# Nanobody design against a bacterial thioredoxin

A tryptophan stands on the surface of thioredoxin, just ahead of the Cys-Gly-Pro-Cys motif with which the protein reduces disulfides. The nanobody (VHH) described here was modelled against this patch on a thioredoxin from the Terrabacteria group. All structures and binding outcomes below were computed, and none was measured.

Target sequence: MEIKITDANFEEEVIKSGIPVLVDFYADWCGPCKMMAPLVSEMAQKYEGRCKVGKCNVDENPKTAEKFRIMSIPTFLLFKEGAAVQTAVGGMSKAELEAKIDQVLS

Starting nanobody: QVQLQESGGGLVQAGGSLRLSCAASGYTEGIYAMGWYRQAPGKEREFVAAIKKTPITSYADSVKGRFTISRDNAKNTVYLQMNSLKPEDTAVYYCAAEDKPGKSFKYWGQGTQVTVSS

Here is the predicted structure of the unmutated complex.
Amino acid sequence: MEIKITDANFEEEVIKSGIPVLVDFYADWCGPCKMMAPLVSEMAQKYEGRCKVGKCNVDENPKTAEKFRIMSIPTFLLFKEGAAVQTAVGGMSKAELEAKIDQVLS
Amino acid sequence: QVQLQESGGGLVQAGGSLRLSCAASGYTEGIYAMGWYRQAPGKEREFVAAIKKTPITSYADSVKGRFTISRDNAKNTVYLQMNSLKPEDTAVYYCAAEDKPGKSFKYWGQGTQVTVSS
């Protein structure tokens, strides 16, 4: 189950998380973001309890988008212990996304 | 209330380049994002690229690395530079605009034909 990440809850849900967090930066006008949405939902189920999966709409959350200098979407940031440790820009396959999450979990 | 006019389409050989332009007129102060869709015969209209006013971009995987979207806010015009064109890029290209965050593209142009021959 994905978490809605906002400017208001980013600190609590992502920075203070006791487990790694994948954040999907997206917007409603972004075609590839829509194509990735089912895969992101699948990852939330697959990694439940081991990695939080969140979505952050860049139109609604400009402070978070600016803080991480999001210039293209979709962009996936993986956080561990309050720091962004992996970045992936653009759409990708299920295997590619799984590999990036697994890398942070190791 | 917003009118979009595409230009720059045409016939080009594979490997070639074209630059599309889309000028917005009418009530343009509220335009938040602009982009390009395309439709080949017998296929659904598909997303190509988009750019918002604070110039975050998005590209379809099929055009990433070959196409570049840019925006001139003073002219309310968006450009699509299309390089390394392939026959598969043949389509009518439509400009689209959105006037509110979190909404689907509301305004559409008439389209411009791009034909890529082998």
């Amino acid at each position: 189950m994905e978490i809605k990440i906002t400017d208001a809850n980013f600190e609590e849900e992502v920075i203070k998380s006791g487990i790694p967090v994948l954040v999907d930066f997206y917007a409603d006008w972004c075609g590839p973001c829509k194509m990735m949405a089912p895969l992101v939902s699948e990852m939330a189920q697959k990694y439940e309890g081991r990695c939080k999966v969140g979505k952050c709409n860049v139109d609604e959350n400009p402070k978070t988008a600016e803080k991480f200098r999001i210039m293209s979407i979709p962009t996936f940031l993986l956080f561990k212990e309050g720091a962004a440790v992996q970045t992936a820009v653009g759409g990708m396959s299920k295997a590619e996304l799984e590999a990036k999450i697994d890398q942070v979990l190791s | 209330q917003v009118q979009l006019q595409e230009s720059g389409g045409g016939l080009v050989q594979a490997g070639g380049s074209l630059r599309l332009s889309c000028a917005a007129s009418g009530y343009t102060e509220g335009i938040y994002a602009m982009g390009w869709y395309r439709q080949a015969p017998g296929k659904e209209r598909e997303f190509v690229a988009a750019i918002k006013k604070t110039p975050i971009t998005s590209y379809a995987d099929s055009v990433k690395g070959r196409f570049t979207i840019s925006r001139d806010n003073a002219k309310n015009t968006v450009y699509l530079q299309m390089n390394s064109l392939k026959p598969e890029d043949t389509a009518v290209y439509y400009c689209a605009a959105e006037d509110k965050p979190g909404k689907s593209f509301k305004y559409w142009g008439q389209g411009t034909q791009v034909t890529v021959s082998s």

Residues are numbered sequentially along each chain, not by an antibody scheme. In the starting model, the binder's A50, K52, S58 and F105 lay against the tryptophan, target W29. Binder Y32 and K52 engaged target D59, and framework F47 covered target G31 and P32. In CDR2, the backbone of T57 paired with that of target M71 and I73. Each edit was made in the binder, on the best design so far.

1. E98V replaced a CDR3 glutamate that had no stable contact with the target. This edit was predicted to improve affinity, and it was carried forward. The valine only grazed target W29, but hydrogen bonds appeared from binder K52 to the target's V58 backbone, from the binder's G102 backbone to target D59, and from binder S104 to the target's D28 backbone. Removing a charge near the tryptophan may have let CDR3 settle closer.

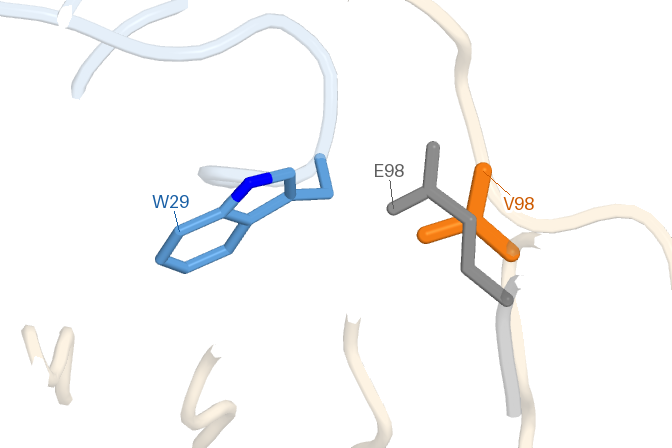
E98V beside target W29, with the old side chain in gray, the new one in orange and the target in blue. Here and below, any dashes link polar atoms that lie close in one sampled model; the discussion ignores those that don't recur across predictions.

2. Y59R changed a CDR2 tyrosine that brushed target P32. The edit weakened predicted binding and was dropped. Arginine brushed the same proline, and binder G102 lost its bond to target D59. These small differences do not clearly explain the result.

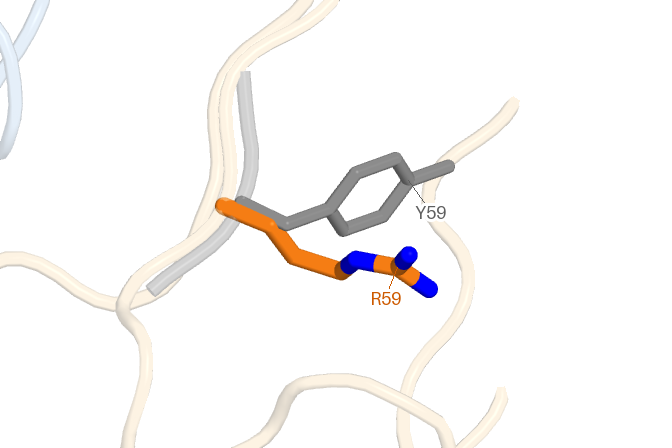
Y59R, with no target residue near enough to be drawn.

3. K52D reversed the charge of a CDR2 lysine that lay on target W29, bonded to the V58 backbone and formed a salt bridge with D59. Compared with the best design so far, the variant showed a large loss of predicted affinity. No reliable pose emerged. A short, acidic side chain probably could not span the tryptophan and would be repelled by target D59.

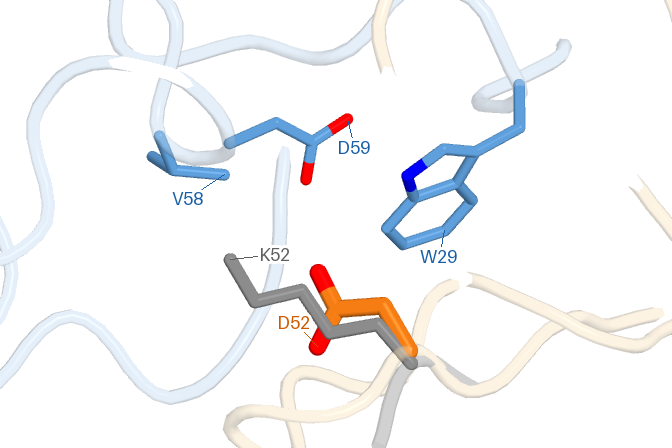
K52D laid onto the earlier design's pose, with target W29, V58 and D59.

4. F105A removed a CDR3 aromatic ring that rested against target W29. Affinity was predicted to fall sharply. Alanine had no lasting target contact, and the bonds from binder G102 and S104 disappeared too. The ring likely buried part of the tryptophan that a methyl group could not reach.

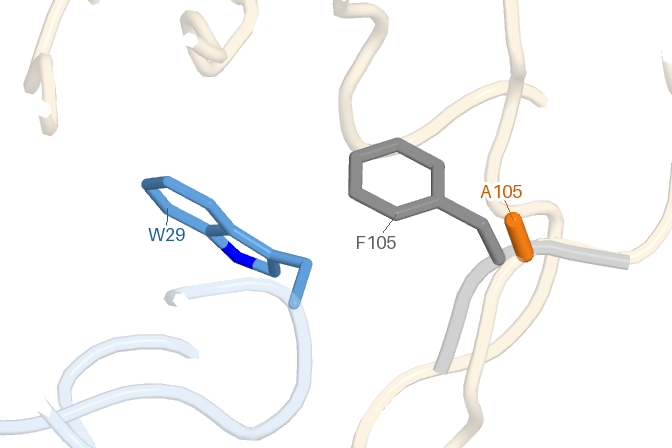
F105A beside target W29.

5. S104H replaced a CDR3 serine that hydrogen-bonded to target K34 and the D28 backbone. The edit had little effect on predicted binding and was not kept. Histidine made no steady contact, and the bonds from binder K52 to target V58 and binder G102 to target D59 were lost, while binder T57 gained one to the target's M71 backbone. The serine's bonds were apparently dispensable, as is common where water can take their place.

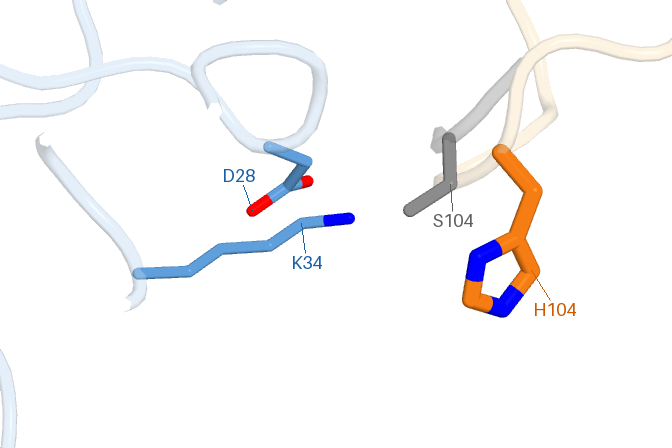
S104H with target D28 and K34.

6. P101N exchanged a CDR3 proline that sat against target D59. Relative to the best design so far, predicted affinity was about unchanged, and the edit was set aside. Asparagine found no regular partner. Binder A33 left target W29, and the K52 backbone contact with target V58 and the G102 bond to target D59 also went, apparently at little cost.

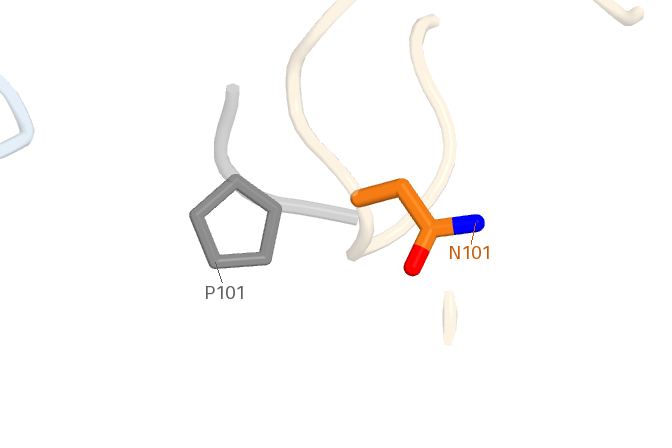
P101N with the old binder laid onto the new pose and no target residue near enough to be drawn.

7. P101G removed the side chain of the same proline, which had leaned on target D59. This left predicted affinity much as it was, so proline stayed. Glycine made no consistent contact, and the hydrogen bonds that had appeared with E98V were lost. Both variants at this position suggested that neither the proline's contact nor its rigidity mattered much.

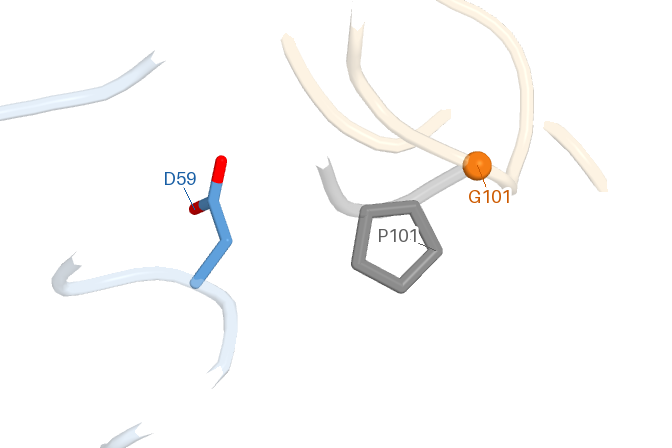
P101G beside target D59.

8. S58M lengthened a CDR2 serine that nestled against target C30 and I73 and hydrogen-bonded to the I73 backbone. The edit greatly weakened predicted binding. The model could not place the binder with confidence. Methionine lacks the hydroxyl and was probably too long for the space beside the active-site cysteine.

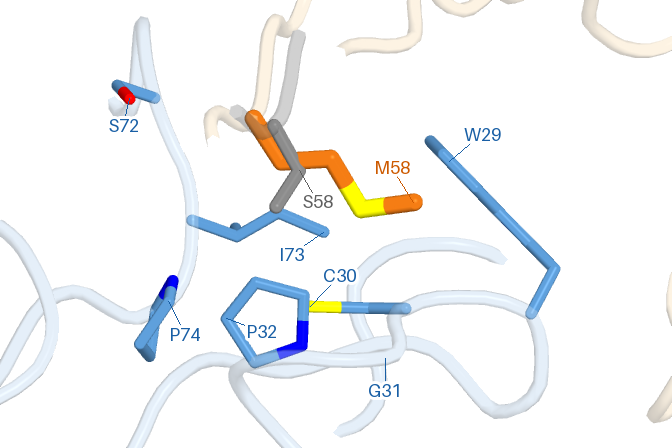
S58M among target W29, C30, G31, P32, S72, I73 and P74.

9. I56L moved the branch point of a CDR2 isoleucine that fitted against target V58, S72 and I73. Against the best design so far, the variant showed a loss of predicted affinity. Leucine kept target S72 and I73 and reached W29, I70 and M71, but left V58, and the hydrogen bonds gained with E98V disappeared. Touching more residues evidently did not make up for a different shape.

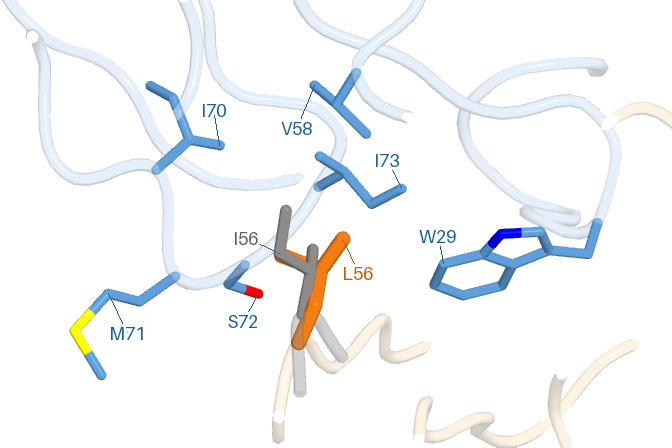
I56L with target W29, V58, I70, M71, S72 and I73.

10. I56N put a polar amide in place of that isoleucine, next to target V58, S72 and I73. Affinity was predicted to drop steeply. The variant had no dependable pose. Burying an amide against valine and isoleucine would probably cost it its water without supplying good replacement partners.

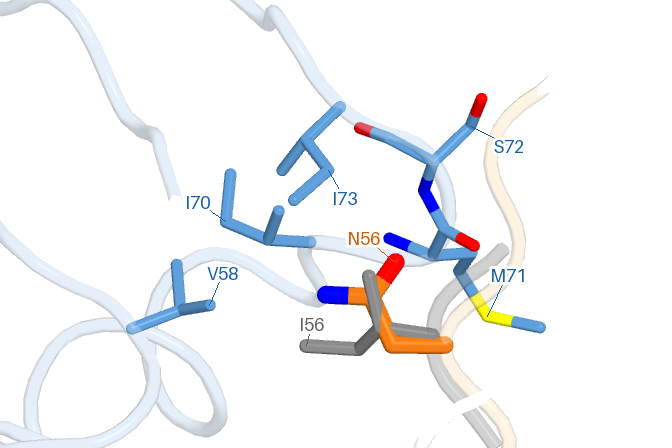
I56N laid onto the earlier design's pose, with target V58, I70, M71, S72 and I73.

11. I56V trimmed one carbon from the same isoleucine, which had contacted target V58, S72 and I73. The edit weakened predicted binding, and isoleucine was retained. Valine touched target M71, S72 and I73 but, like leucine, missed V58. The position seemed to need a hydrophobic side chain with both the branching and the reach of isoleucine.

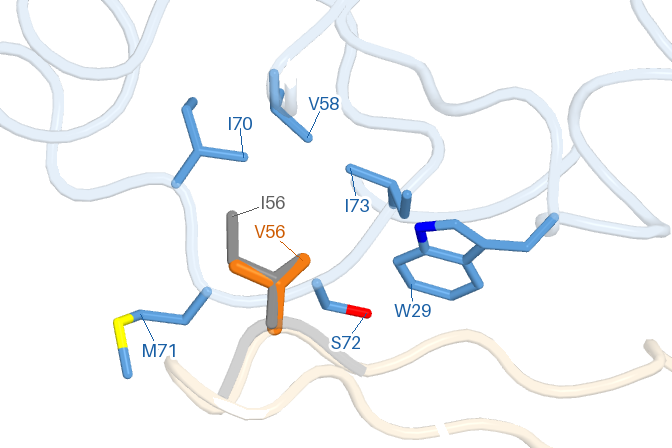
I56V with target W29, V58, I70, M71, S72 and I73.

12. A33V enlarged a CDR1 alanine that touched target W29. Compared with the best design so far, the variant gained predicted affinity, and it took over that role, carrying E98V+A33V. Valine also lay against the tryptophan, and its extra methyl groups plausibly filled the space there more fully. The gain came despite the loss of the bonds from binder G102 and S104.

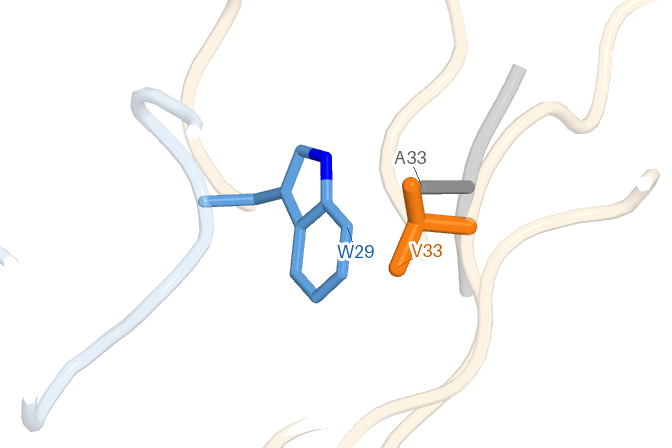
A33V beside target W29.

13. K52Y placed an aromatic ring where the lysine met target W29, the V58 backbone and D59. Predicted affinity was much lower. No convincing pose was found. Tyrosine might seem a natural neighbour for tryptophan, but it is rigid and, like aspartate, cannot form a salt bridge with target D59.

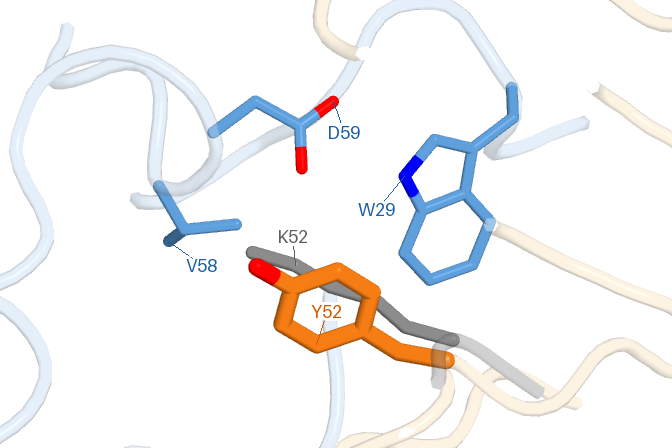
K52Y with target W29, V58 and D59.

14. K52R swapped the same lysine, with its contacts to target W29, V58 and D59, for the other long basic residue. The edit improved predicted binding and joined E98V+A33V in the best design so far. Arginine kept all the lysine's interactions, and framework D61 came to rest on target G91. The flat guanidinium group may lie better on the tryptophan while offering more hydrogen-bond donors, though the contacts alone do not establish this.

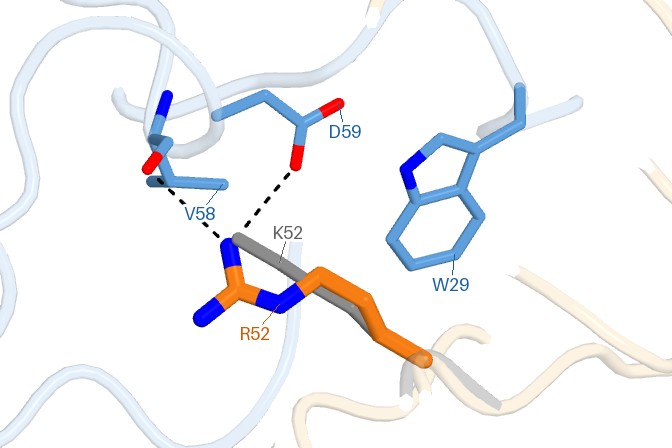
K52R with target W29, V58 and D59.

15. S58H introduced a ring at the serine that touched target C30 and bonded to the I73 backbone. Set against the best design so far, the variant lost a great deal of predicted affinity. Its pose could not be assigned reliably. Histidine can donate a hydrogen bond, so its bulk and geometry were the likelier problem.

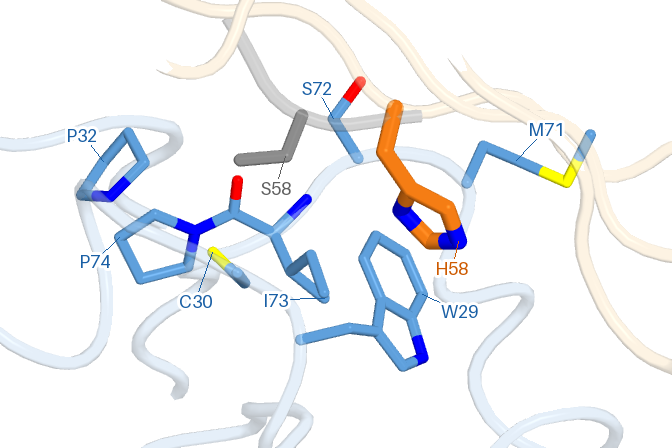
S58H among target W29, C30, P32, M71, S72, I73 and P74.

16. F105Y added a hydroxyl to the CDR3 ring lying on target W29. Predicted affinity stayed about level, and the edit was not adopted. Tyrosine kept the packing and added a hydrogen bond to the W29 backbone, while binder I56 also reached the tryptophan. The ring seemed to supply the benefit, with the new bond perhaps only repaying the cost of taking the hydroxyl out of water.

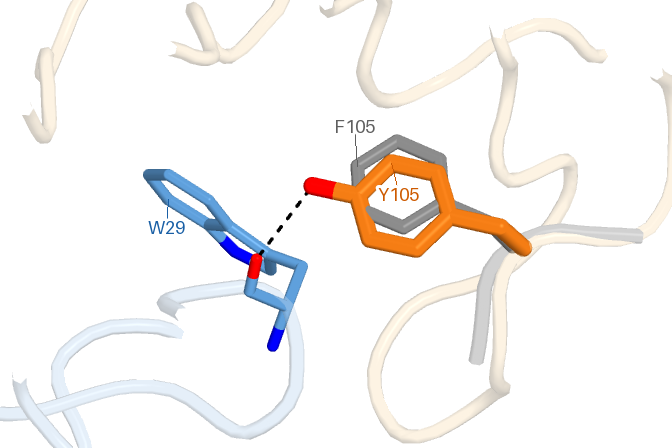
F105Y beside target W29.

17. Y32S shortened a CDR1 tyrosine that both touched and hydrogen-bonded to target D59. The edit had no clear effect on predicted binding, and tyrosine remained. Serine had no persistent target contact, while binder K103 came against target D28. With binder R52 still present to pair with D59, the tyrosine may have been largely redundant.

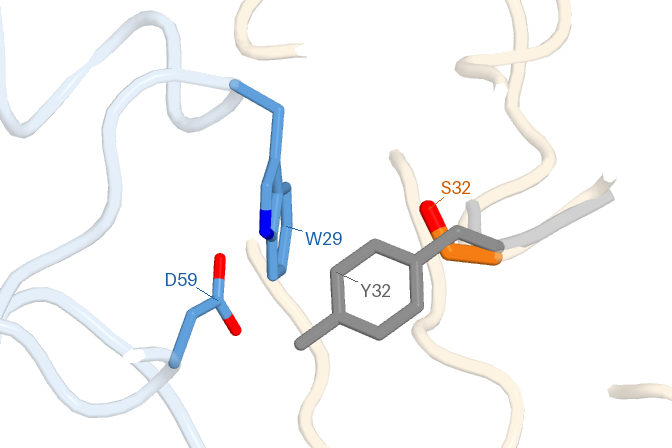
Y32S with target W29 and D59.

18. S58D put a carboxylate in place of the serine hydroxyl next to target C30 and I73. In comparison with the best design so far, predicted affinity fell a long way. Aspartate left target I73, lay against W29, C30 and P32, and bonded to the G31 backbone. Binder F47, D61 and F105 lost their contacts with target G91, G31 and W29 between them. The larger, charged group probably could not take the serine's place and disturbed the surrounding fit.

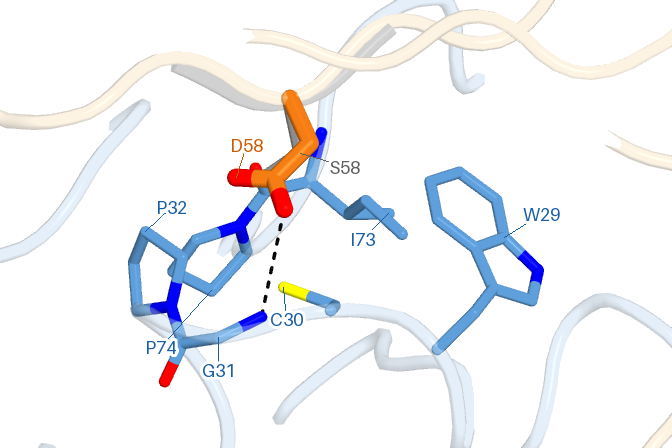
S58D among target W29, C30, G31, P32, I73 and P74.

19. S58Y kept a hydroxyl but mounted it on a large ring, where the serine had met target C30 and the I73 backbone. Affinity was predicted to be far weaker. The model gave no trustworthy pose. Every replacement tried here was larger than serine, which pointed to a lack of room.

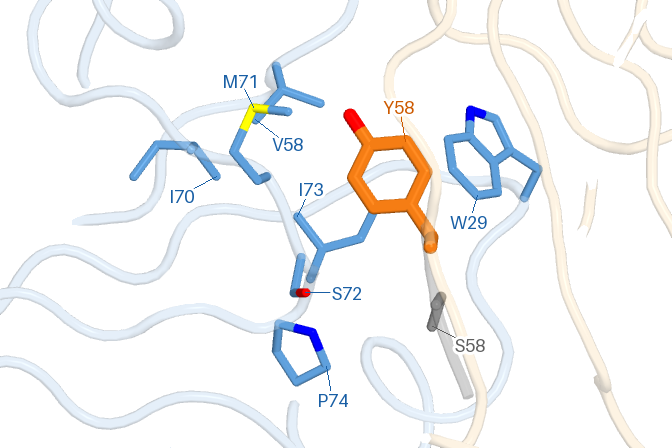
S58Y among target W29, V58, I70, M71, S72, I73 and P74.

The best design overall carried E98V+A33V+K52R. It was predicted to bind far better than the starting nanobody, with a confidently modelled interface.

Final sequence: QVQLQESGGGLVQAGGSLRLSCAASGYTEGIYVMGWYRQAPGKEREFVAAIRKTPITSYADSVKGRFTISRDNAKNTVYLQMNSLKPEDTAVYYCAAVDKPGKSFKYWGQGTQVTVSS

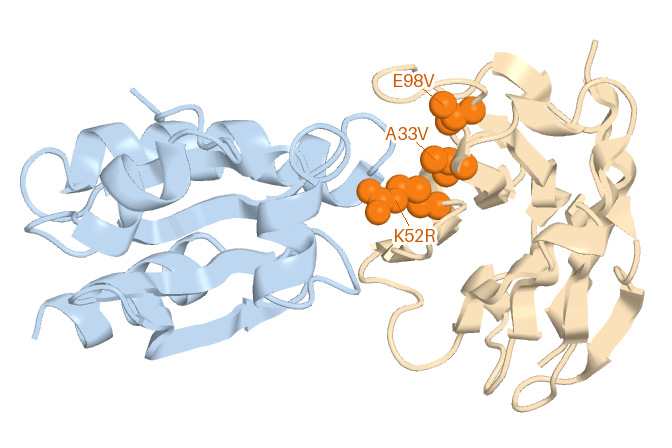
The final complex, with the target in pale blue, the binder in pale orange and the side chains that differ from the start as orange spheres.

For this target, the predictions favor close hydrophobic cover for W29, from a valine at binder position 33 and an aromatic ring at 105, either phenylalanine or tyrosine. Nearby, valine is preferred to glutamate at 98. Binder position 52 calls for a long, positive side chain that can cross the tryptophan and pair with target D59, and arginine did this best.

Along the target's M71 to I73 stretch, the predictions favor isoleucine at binder position 56 and serine at 58. These flank T57, whose backbone pairing with the target was present in both the starting and final models but was never tested by an edit. Binder positions 32, 101 and 104 tolerated the replacements tried, and hydrogen bonds around the CDR3 tip were a poor guide to predicted affinity.

The changes to avoid, by these predictions, are a larger or charged residue at binder position 58, an acidic or aromatic one at 52, a polar or reshaped one at 56, loss of the ring at 105, and arginine at 59.